Substitutions in a nanobody directed at a bacterial thioesterase-like domain

The target was a bacterial protein containing a fluoroacetyl-CoA-specific thioesterase-like domain. The site comprised a lysine-rich helix near the C-terminus and the neighboring strands. All structures and outcomes described here were computed rather than measured.

Target sequence: MREITIGTAHTSTLKVGEGDTAVALGSGDLRVLGTPAMAALMENAALSAIAPLLDETESSVGISLNITHDRATGIGDSVSATAVVTAVEGRRIDFEISASDSSGTRIGGGTHARFVVNVEKFMSKIEK

Starting nanobody sequence: EVQLVESGGGLVQAGGSLRLSCVASGINVRDNDMAWYRQPPGNERDWVATIYLFIIHYADSVKGRFTVSRDNAKNTLYLQMNSLEPEDTATYYCWDEDNDIWGQGTLVTVSS

Folding the sequences together gives this model.
Amino acid sequence: MREITIGTAHTSTLKVGEGDTAVALGSGDLRVLGTPAMAALMENAALSAIAPLLDETESSVGISLNITHDRATGIGDSVSATAVVTAVEGRRIDFEISASDSSGTRIGGGTHARFVVNVEKFMSKIEK
Amino acid sequence: EVQLVESGGGLVQAGGSLRLSCVASGINVRDNDMAWYRQPPGNERDWVATIYLFIIHYADSVKGRFTVSRDNAKNTLYLQMNSLEPEDTATYYCWDEDNDIWGQGTLVTVSS
Repeated sequence: MREITIGTAHTSTLKVGEGDTAVALGSGDLRVLGTPAMAALMENAALSAIAPLLDETESSVGISLNITHDRATGIGDSVSATAVVTAVEGRRIDFEISASDSSGTRIGGGTHARFVVNVEKFMSKIEK
Repeated sequence: EVQLVESGGGLVQAGGSLRLSCVASGINVRDNDMAWYRQPPGNERDWVATIYLFIIHYADSVKGRFTVSRDNAKNTLYLQMNSLEPEDTATYYCWDEDNDIWGQGTLVTVSS
């Protein structure tokens, strides 16, 4: 694991499709961006922010996600999620996360934490 | 230098409970692959439990009776032992697998 500095960031983008809706994901019965899809995009932004700083034998796993989904978004609109590193404590990495629609309007946000693991060791502990 | 110090052992009647502690220095118990082992008198060291992140495994002989946990602020690993049986009599050790470091052990004696 290379040095991860506070302020390290990444933005991930998604055009809302039928598979990203609450009804498709089973989290609601309306054809709007599902909260799980927004959360997944936010987590992907955090993962992507630190991935270049990890060794090839390492990855990160999510250990907490605390968010609000504050605004609905329809099919065909684009959503951007940004993750910014706010703290580093050993292998624990804390993030502030947010999402916005194509107009720049915030649709949600909160906090997220990831833990950097050795992939082979982590997978061996699961499979045992 | 990595050091592990176990405590909390003693004499207890069958059916009783004890909580063992393992205070660590030189590592973080949150980050490391940690385990409890025990050595019954005159026998080899047996695996009891492993904790790595949120992944926990127990030996079949202790499942449902023993619980491993940790306090990251105190850098301490715990073993809560309930429904103790005479067969649980052993010296209990904590182990840091990543550094291959053992504590000195704490003796648990379960009387019938």

Residues were numbered sequentially along each chain, without an antibody numbering scheme. Each step modified the current lead, the best design up to that point, and was compared with it.

The first step combined p.Phe54Leu in CDR2 with p.Asp98Asn in CDR3. Phe54 had rested against target Phe122, and Asp98 had formed a salt bridge with target Lys121. The pair was disfavored by the calculation. No reliable binding arrangement emerged, perhaps because an aromatic contact and a charge were removed together.

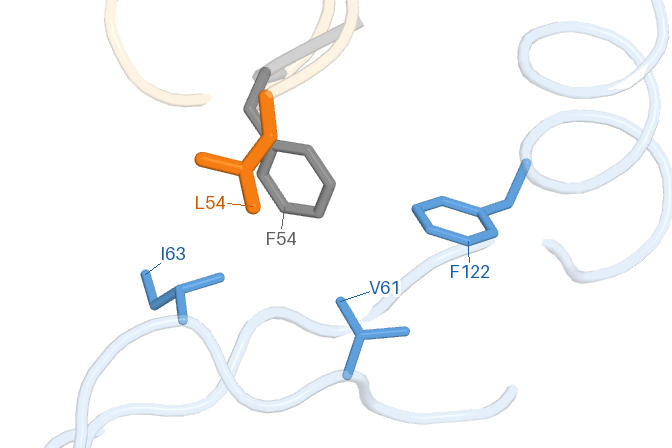
Substitution p.Phe54Leu beside target Val61, Ile63 and Phe122, with the old side chain gray, the new one orange and target residues blue. Only one of the repeated predictions is pictured each time, with dashes for its possible hydrogen bonds; the text counts only contacts that most of the models share.

The second step paired p.Asp31Asn, at a CDR1 residue touching target Phe115, with p.Asp98Leu, at the partner of target Lys121. This was expected to hurt, and the nanobody could not be placed with confidence. Losing two acids may have weakened its attraction to a basic surface.

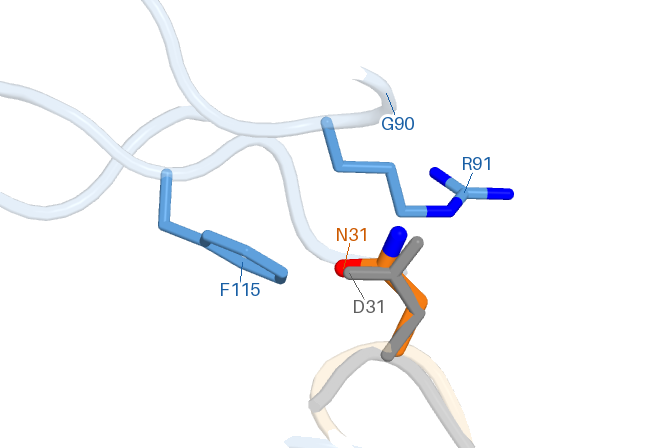
Substitution p.Asp31Asn, overlaid on the earlier pose, with target Gly90, Arg91 and Phe115.

In the third step, p.Arg30His replaced a CDR1 arginine that met target Glu89 through packing, a salt bridge and a backbone hydrogen bond. Alongside it, p.Thr50Tyr replaced a CDR2 residue that only grazed target Lys125. The calculation disfavored the variant and left its position uncertain. Histidine has less reach and charge than arginine, and tyrosine may have crowded the helix.

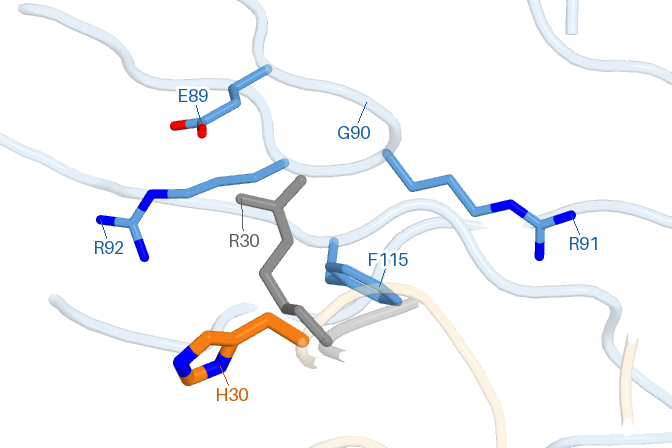
Substitution p.Arg30His with target Glu89, Gly90, Arg91, Arg92 and Phe115.

The fourth step tested p.Ile55Asp alone, at a CDR2 residue nestled against target Phe122, Lys125 and Ile126. It was expected to hurt, and no dependable complex formed in the model. Despite the nearby lysine, this spot probably needed a nonpolar side chain, since a carboxylate is costly to bury.

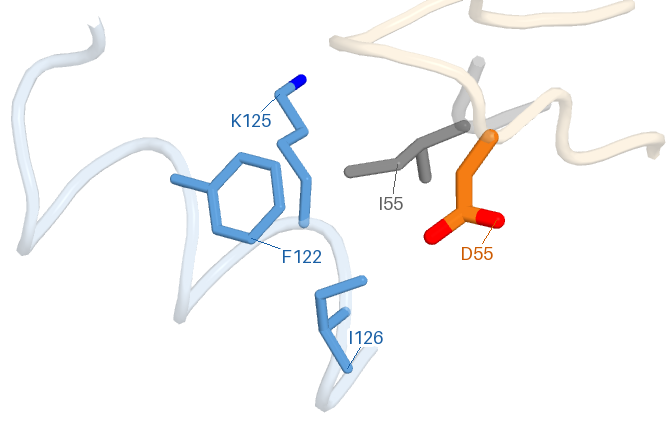
Substitution p.Ile55Asp, overlaid on the earlier pose, with target Phe122, Lys125 and Ile126.

The fifth step introduced p.Arg30Trp, p.Tyr52Trp and p.His57Asn. Arg30 had engaged target Glu89, while in CDR2 Tyr52 had lain against target Lys121, Phe122 and Lys125, and His57 had touched target Lys128 and hydrogen-bonded to the Lys125 backbone. The combination was favored by the calculation and became the current lead. Trp30 packed on target Ile63 instead of Glu89, Trp52 added target Val117 to the tyrosine's contacts, and Asn57 kept the backbone bond. Broader nonpolar packing was a plausible reason, although no single substitution could be credited.

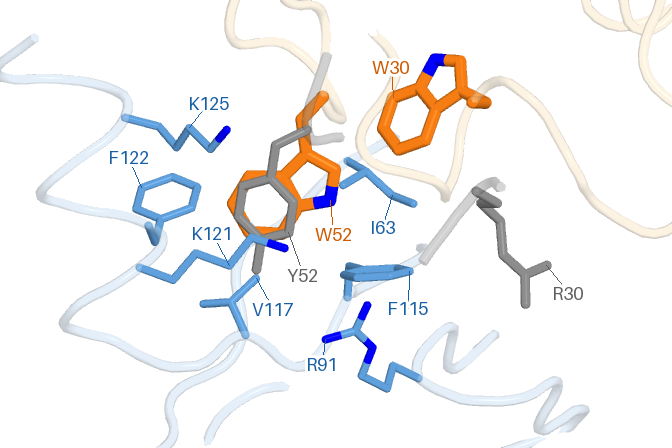
Substitutions p.Tyr52Trp and p.Arg30Trp with target Ile63, Arg91, Phe115, Val117, Lys121, Phe122 and Lys125.

The sixth step made p.Leu53Asp, where CDR2 leaned on target Phe115, and p.Asp98Ser, where CDR3 paired with target Lys121. Together they were expected to hurt, and the binding geometry was unresolved. A charge beside an aromatic ring and a forfeited salt bridge were both possible causes.

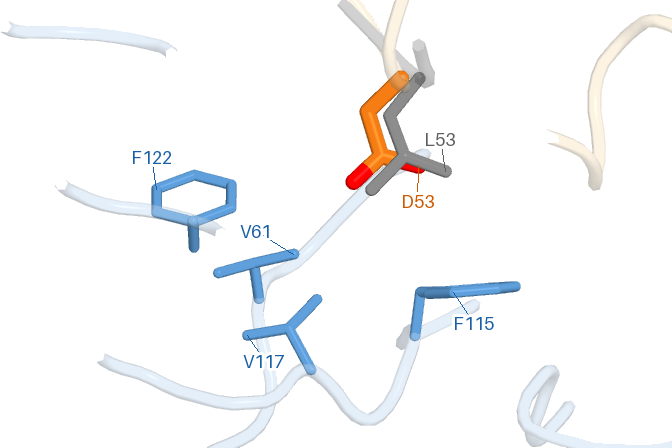
Substitution p.Leu53Asp, overlaid on the earlier pose, with target Val61, Phe115, Val117 and Phe122.

The seventh step joined p.Phe54Leu with p.Asp98Tyr. In the current lead, Phe54 contacted target Val61 and Ile63 as well as Phe122, and Asp98 still paired with target Lys121. The calculation disfavored this variant, which had no convincing placement. Leucine may have filled the nonpolar patch less well, and tyrosine could not supply the missing charge.

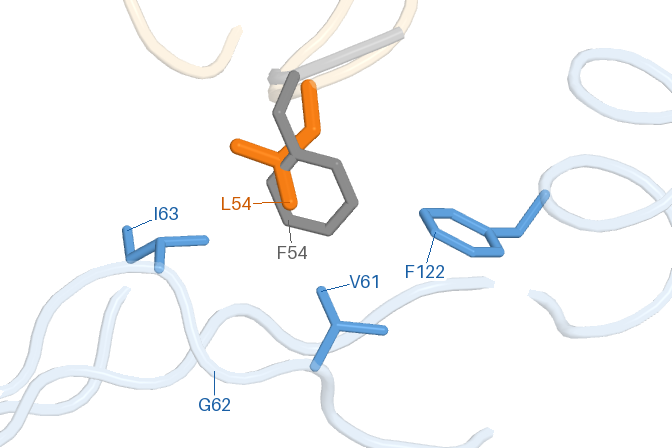
Substitution p.Phe54Leu with target Val61, Gly62, Ile63 and Phe122.

The eighth step comprised p.Asp31Trp, p.Asp33Glu and p.Trp52Leu. Asp31 had touched target Phe115, Asp33 in CDR1 had bridged target Lys121 and Lys125, and Trp52 had covered both lysines, Val117 and Phe122. The set was expected to hurt substantially and gave no trustworthy pose. Shrinking the central ring or adding bulk at position 31 seemed likelier causes than lengthening an acid.

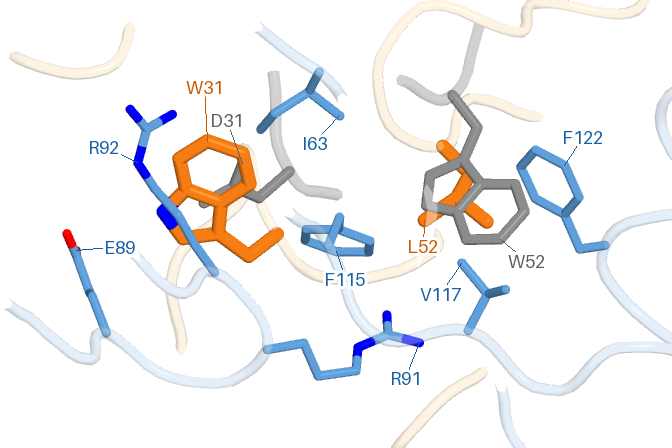
Substitutions p.Asp31Trp and p.Trp52Leu with target Ile63, Glu89, Arg91, Arg92, Phe115, Val117 and Phe122.

In the ninth step, p.Phe54Trp enlarged the ring lying on target Val61, Ile63 and Phe122, and p.Asp98Glu lengthened the acid paired with target Lys121. The pair was disfavored by the calculation. Yet Trp54 kept the same partners, and Glu98 formed salt bridges with both Lys121 and target Arg91, so the contacts did not explain the result.

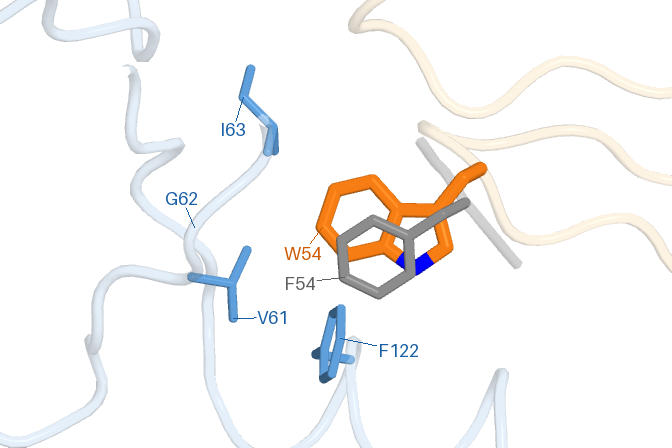
Substitution p.Phe54Trp with target Val61, Gly62, Ile63 and Phe122.

The tenth step combined p.Trp30Arg, at the residue resting on target Ile63, with p.Asp33Glu, at the acid between target Lys121 and Lys125. It was expected to make little difference, and the current lead stood. Glu33 kept both salt bridges. Arg30 paired with target Glu89, which also gained a hydrogen bond from nanobody Asn28, but the arginine pressed against the like-charged target Arg92. These gains and costs may have cancelled.

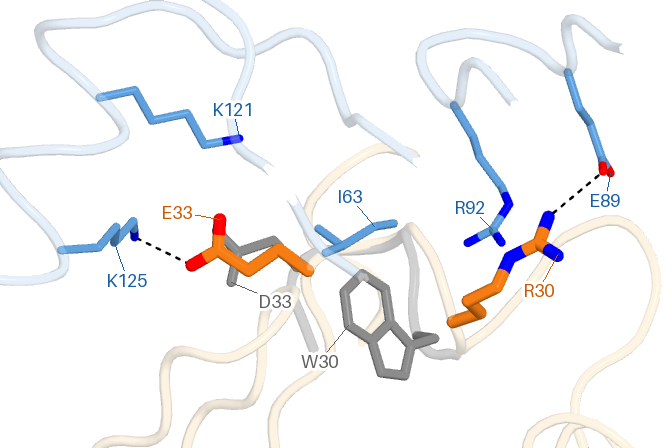
Substitutions p.Asp33Glu and p.Trp30Arg with target Ile63, Glu89, Arg92, Lys121 and Lys125.

The eleventh step applied p.Asp31Glu and p.Leu53Ser to two residues that both touched target Phe115. The calculation strongly disfavored them, and no credible complex was obtained. As in the sixth step, a polar residue at position 53 may have given up useful nonpolar contact, though the longer acid could also have contributed.

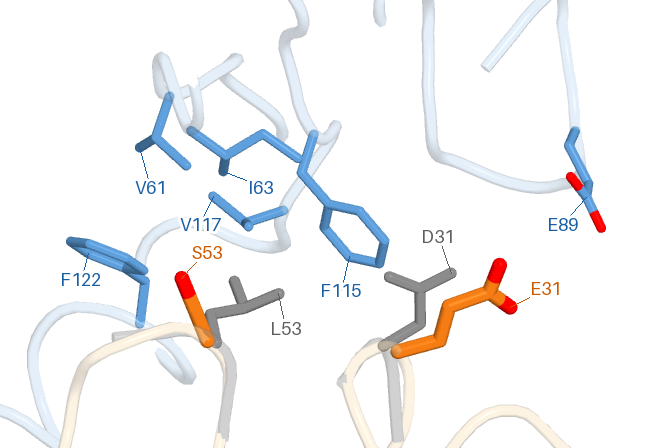
Substitutions p.Asp31Glu and p.Leu53Ser, overlaid on the earlier pose, with target Val61, Ile63, Glu89, Phe115, Val117 and Phe122.

The twelfth step, p.Glu97Asp, shortened a CDR3 acid that had formed a salt bridge with target Lys125. The calculation was essentially indifferent, and the substitution was not retained. Asp97 made no persistent target contact, suggesting that this bridge was dispensable, perhaps because nanobody Asp33 already engaged the same lysine.

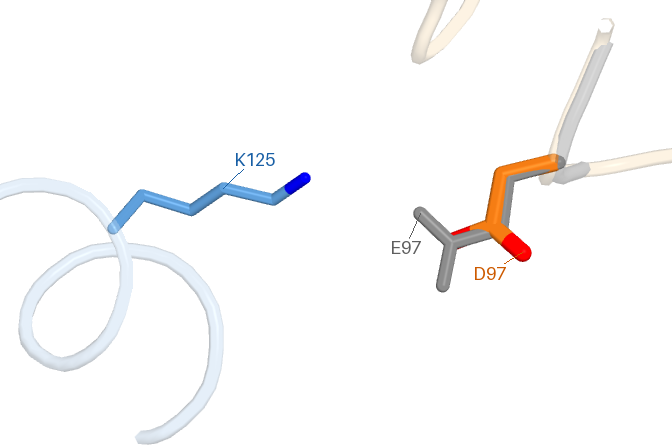
Substitution p.Glu97Asp with target Lys125.

The thirteenth step brought together p.Thr50Asp and p.Asp100Lys. Thr50 had only brushed target Lys125, and Asp100 in CDR3 had no lasting target contact. The pair was expected to help and became the current lead. Asp50 formed salt bridges with target Lys125 and Lys128, while nanobody Glu97 lost its bridge and Lys100 stayed clear of the target. An acid placed between two lysines was the likelier source of the gain, although it was not tested alone.

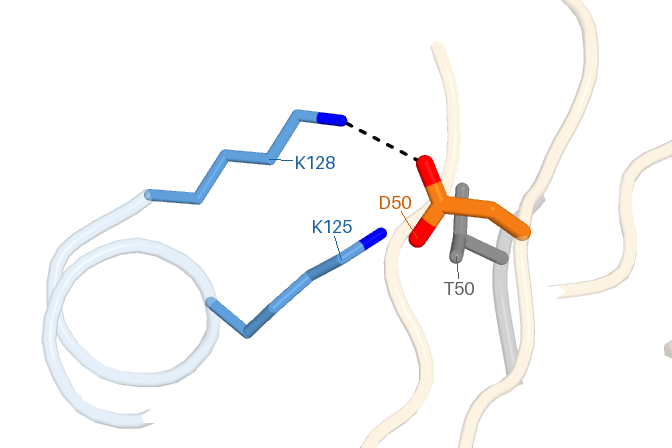
Substitution p.Thr50Asp with target Lys125 and Lys128.

The fourteenth step tested p.Trp30Met, at the contact with target Ile63, and p.Asp33Trp, at the bridge to target Lys121 and Lys125. A large penalty was expected, and the model found no secure placement. Because glutamate had been tolerated at position 33, exchanging the acid for a bulky neutral ring was the more probable cause.

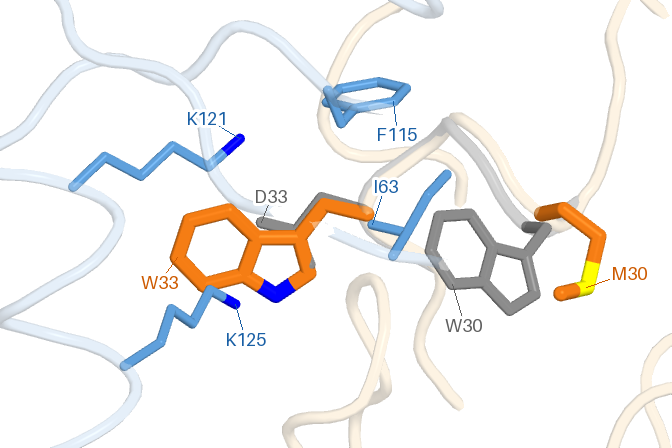
Substitutions p.Trp30Met and p.Asp33Trp, overlaid on the earlier pose, with target Ile63, Phe115, Lys121 and Lys125.

In the fifteenth step, p.Asp50Thr removed the acid linking target Lys125 and Lys128, and p.Trp52Asp replaced the ring spanning target Val117, Lys121, Phe122 and Lys125. The variant was heavily disfavored by the calculation, and its pose was indeterminate. Earlier leads had docked with Thr50, which pointed to loss of the ring as the larger problem.

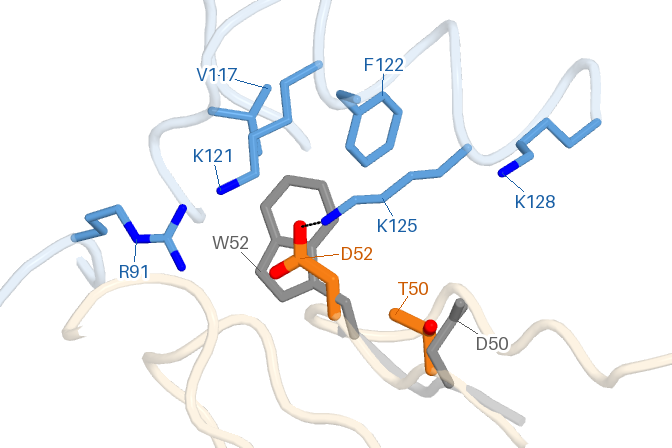
Substitutions p.Trp52Asp and p.Asp50Thr with target Arg91, Val117, Lys121, Phe122, Lys125 and Lys128.

The sixteenth step made p.Trp30Gln alone, at the residue packed against target Ile63. It was favored by the calculation and became the current lead. Gln30 itself only skimmed target Arg92, but nanobody Asn28 gained a hydrogen bond to target Glu89, and nanobody Asp31 gained a salt bridge to Arg92. A smaller, neutral, polar residue may have let its neighbors settle against the strands without arginine's repulsion.

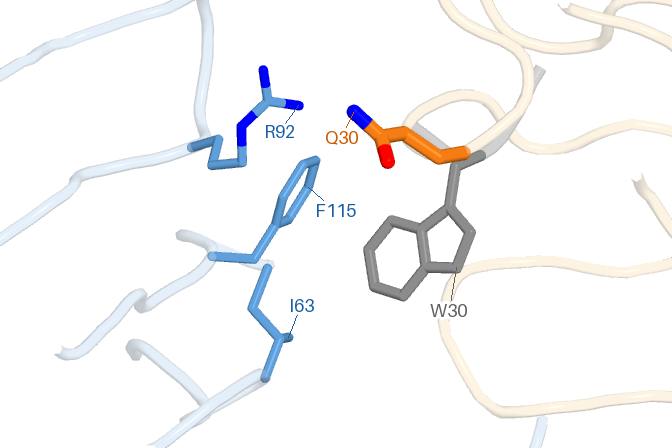
Substitution p.Trp30Gln with target Ile63, Arg92 and Phe115.

This design was the best overall, with a confidently modelled interface, and the calculation favored it by a wide margin over the start. It carried p.Arg30Gln, p.Thr50Asp, p.Tyr52Trp, p.His57Asn and p.Asp100Lys.

Final nanobody sequence: EVQLVESGGGLVQAGGSLRLSCVASGINVQDNDMAWYRQPPGNERDWVADIWLFIINYADSVKGRFTVSRDNAKNTLYLQMNSLEPEDTATYYCWDEDNKIWGQGTLVTVSS

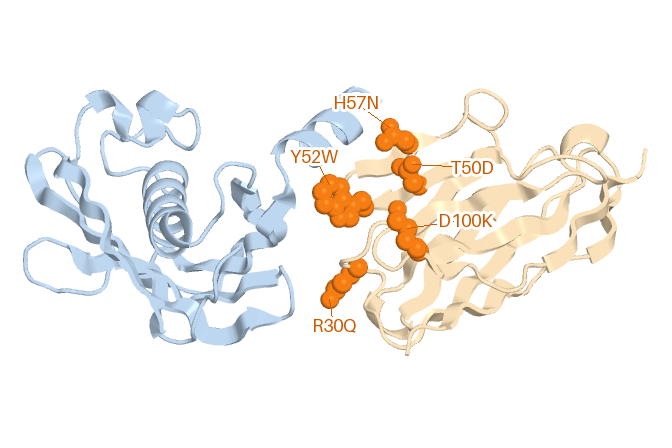
The whole final complex, with the target pale blue, the nanobody pale orange and side chains that differ from the start as orange spheres.

Taken together, the predictions favored a nonpolar CDR2 core bordered by acids. In the core, nanobody Trp52 lay across target Val117, Phe122 and the adjacent lysines, Leu53 met target Phe115, Phe54 covered target Val61, Ile63 and Phe122, and Ile55 reached target Phe122 and Ile126. Around it, nanobody Asp33, Asp50 and Asp98 paired with target Lys121, Lys125 and Lys128, and Asp31 with target Arg92. Nanobody Asn28 and Asn57 supplied hydrogen bonds, framework Trp47 rested on target Lys128, and glutamine suited position 30 better than tryptophan.

The predictions argued against small or polar replacements in the core, bulky rings at nanobody positions 31 and 33, and loss of the acid at 98. Most of these warnings came from combined substitutions, and only the penalty for aspartate at position 55 was seen in isolation.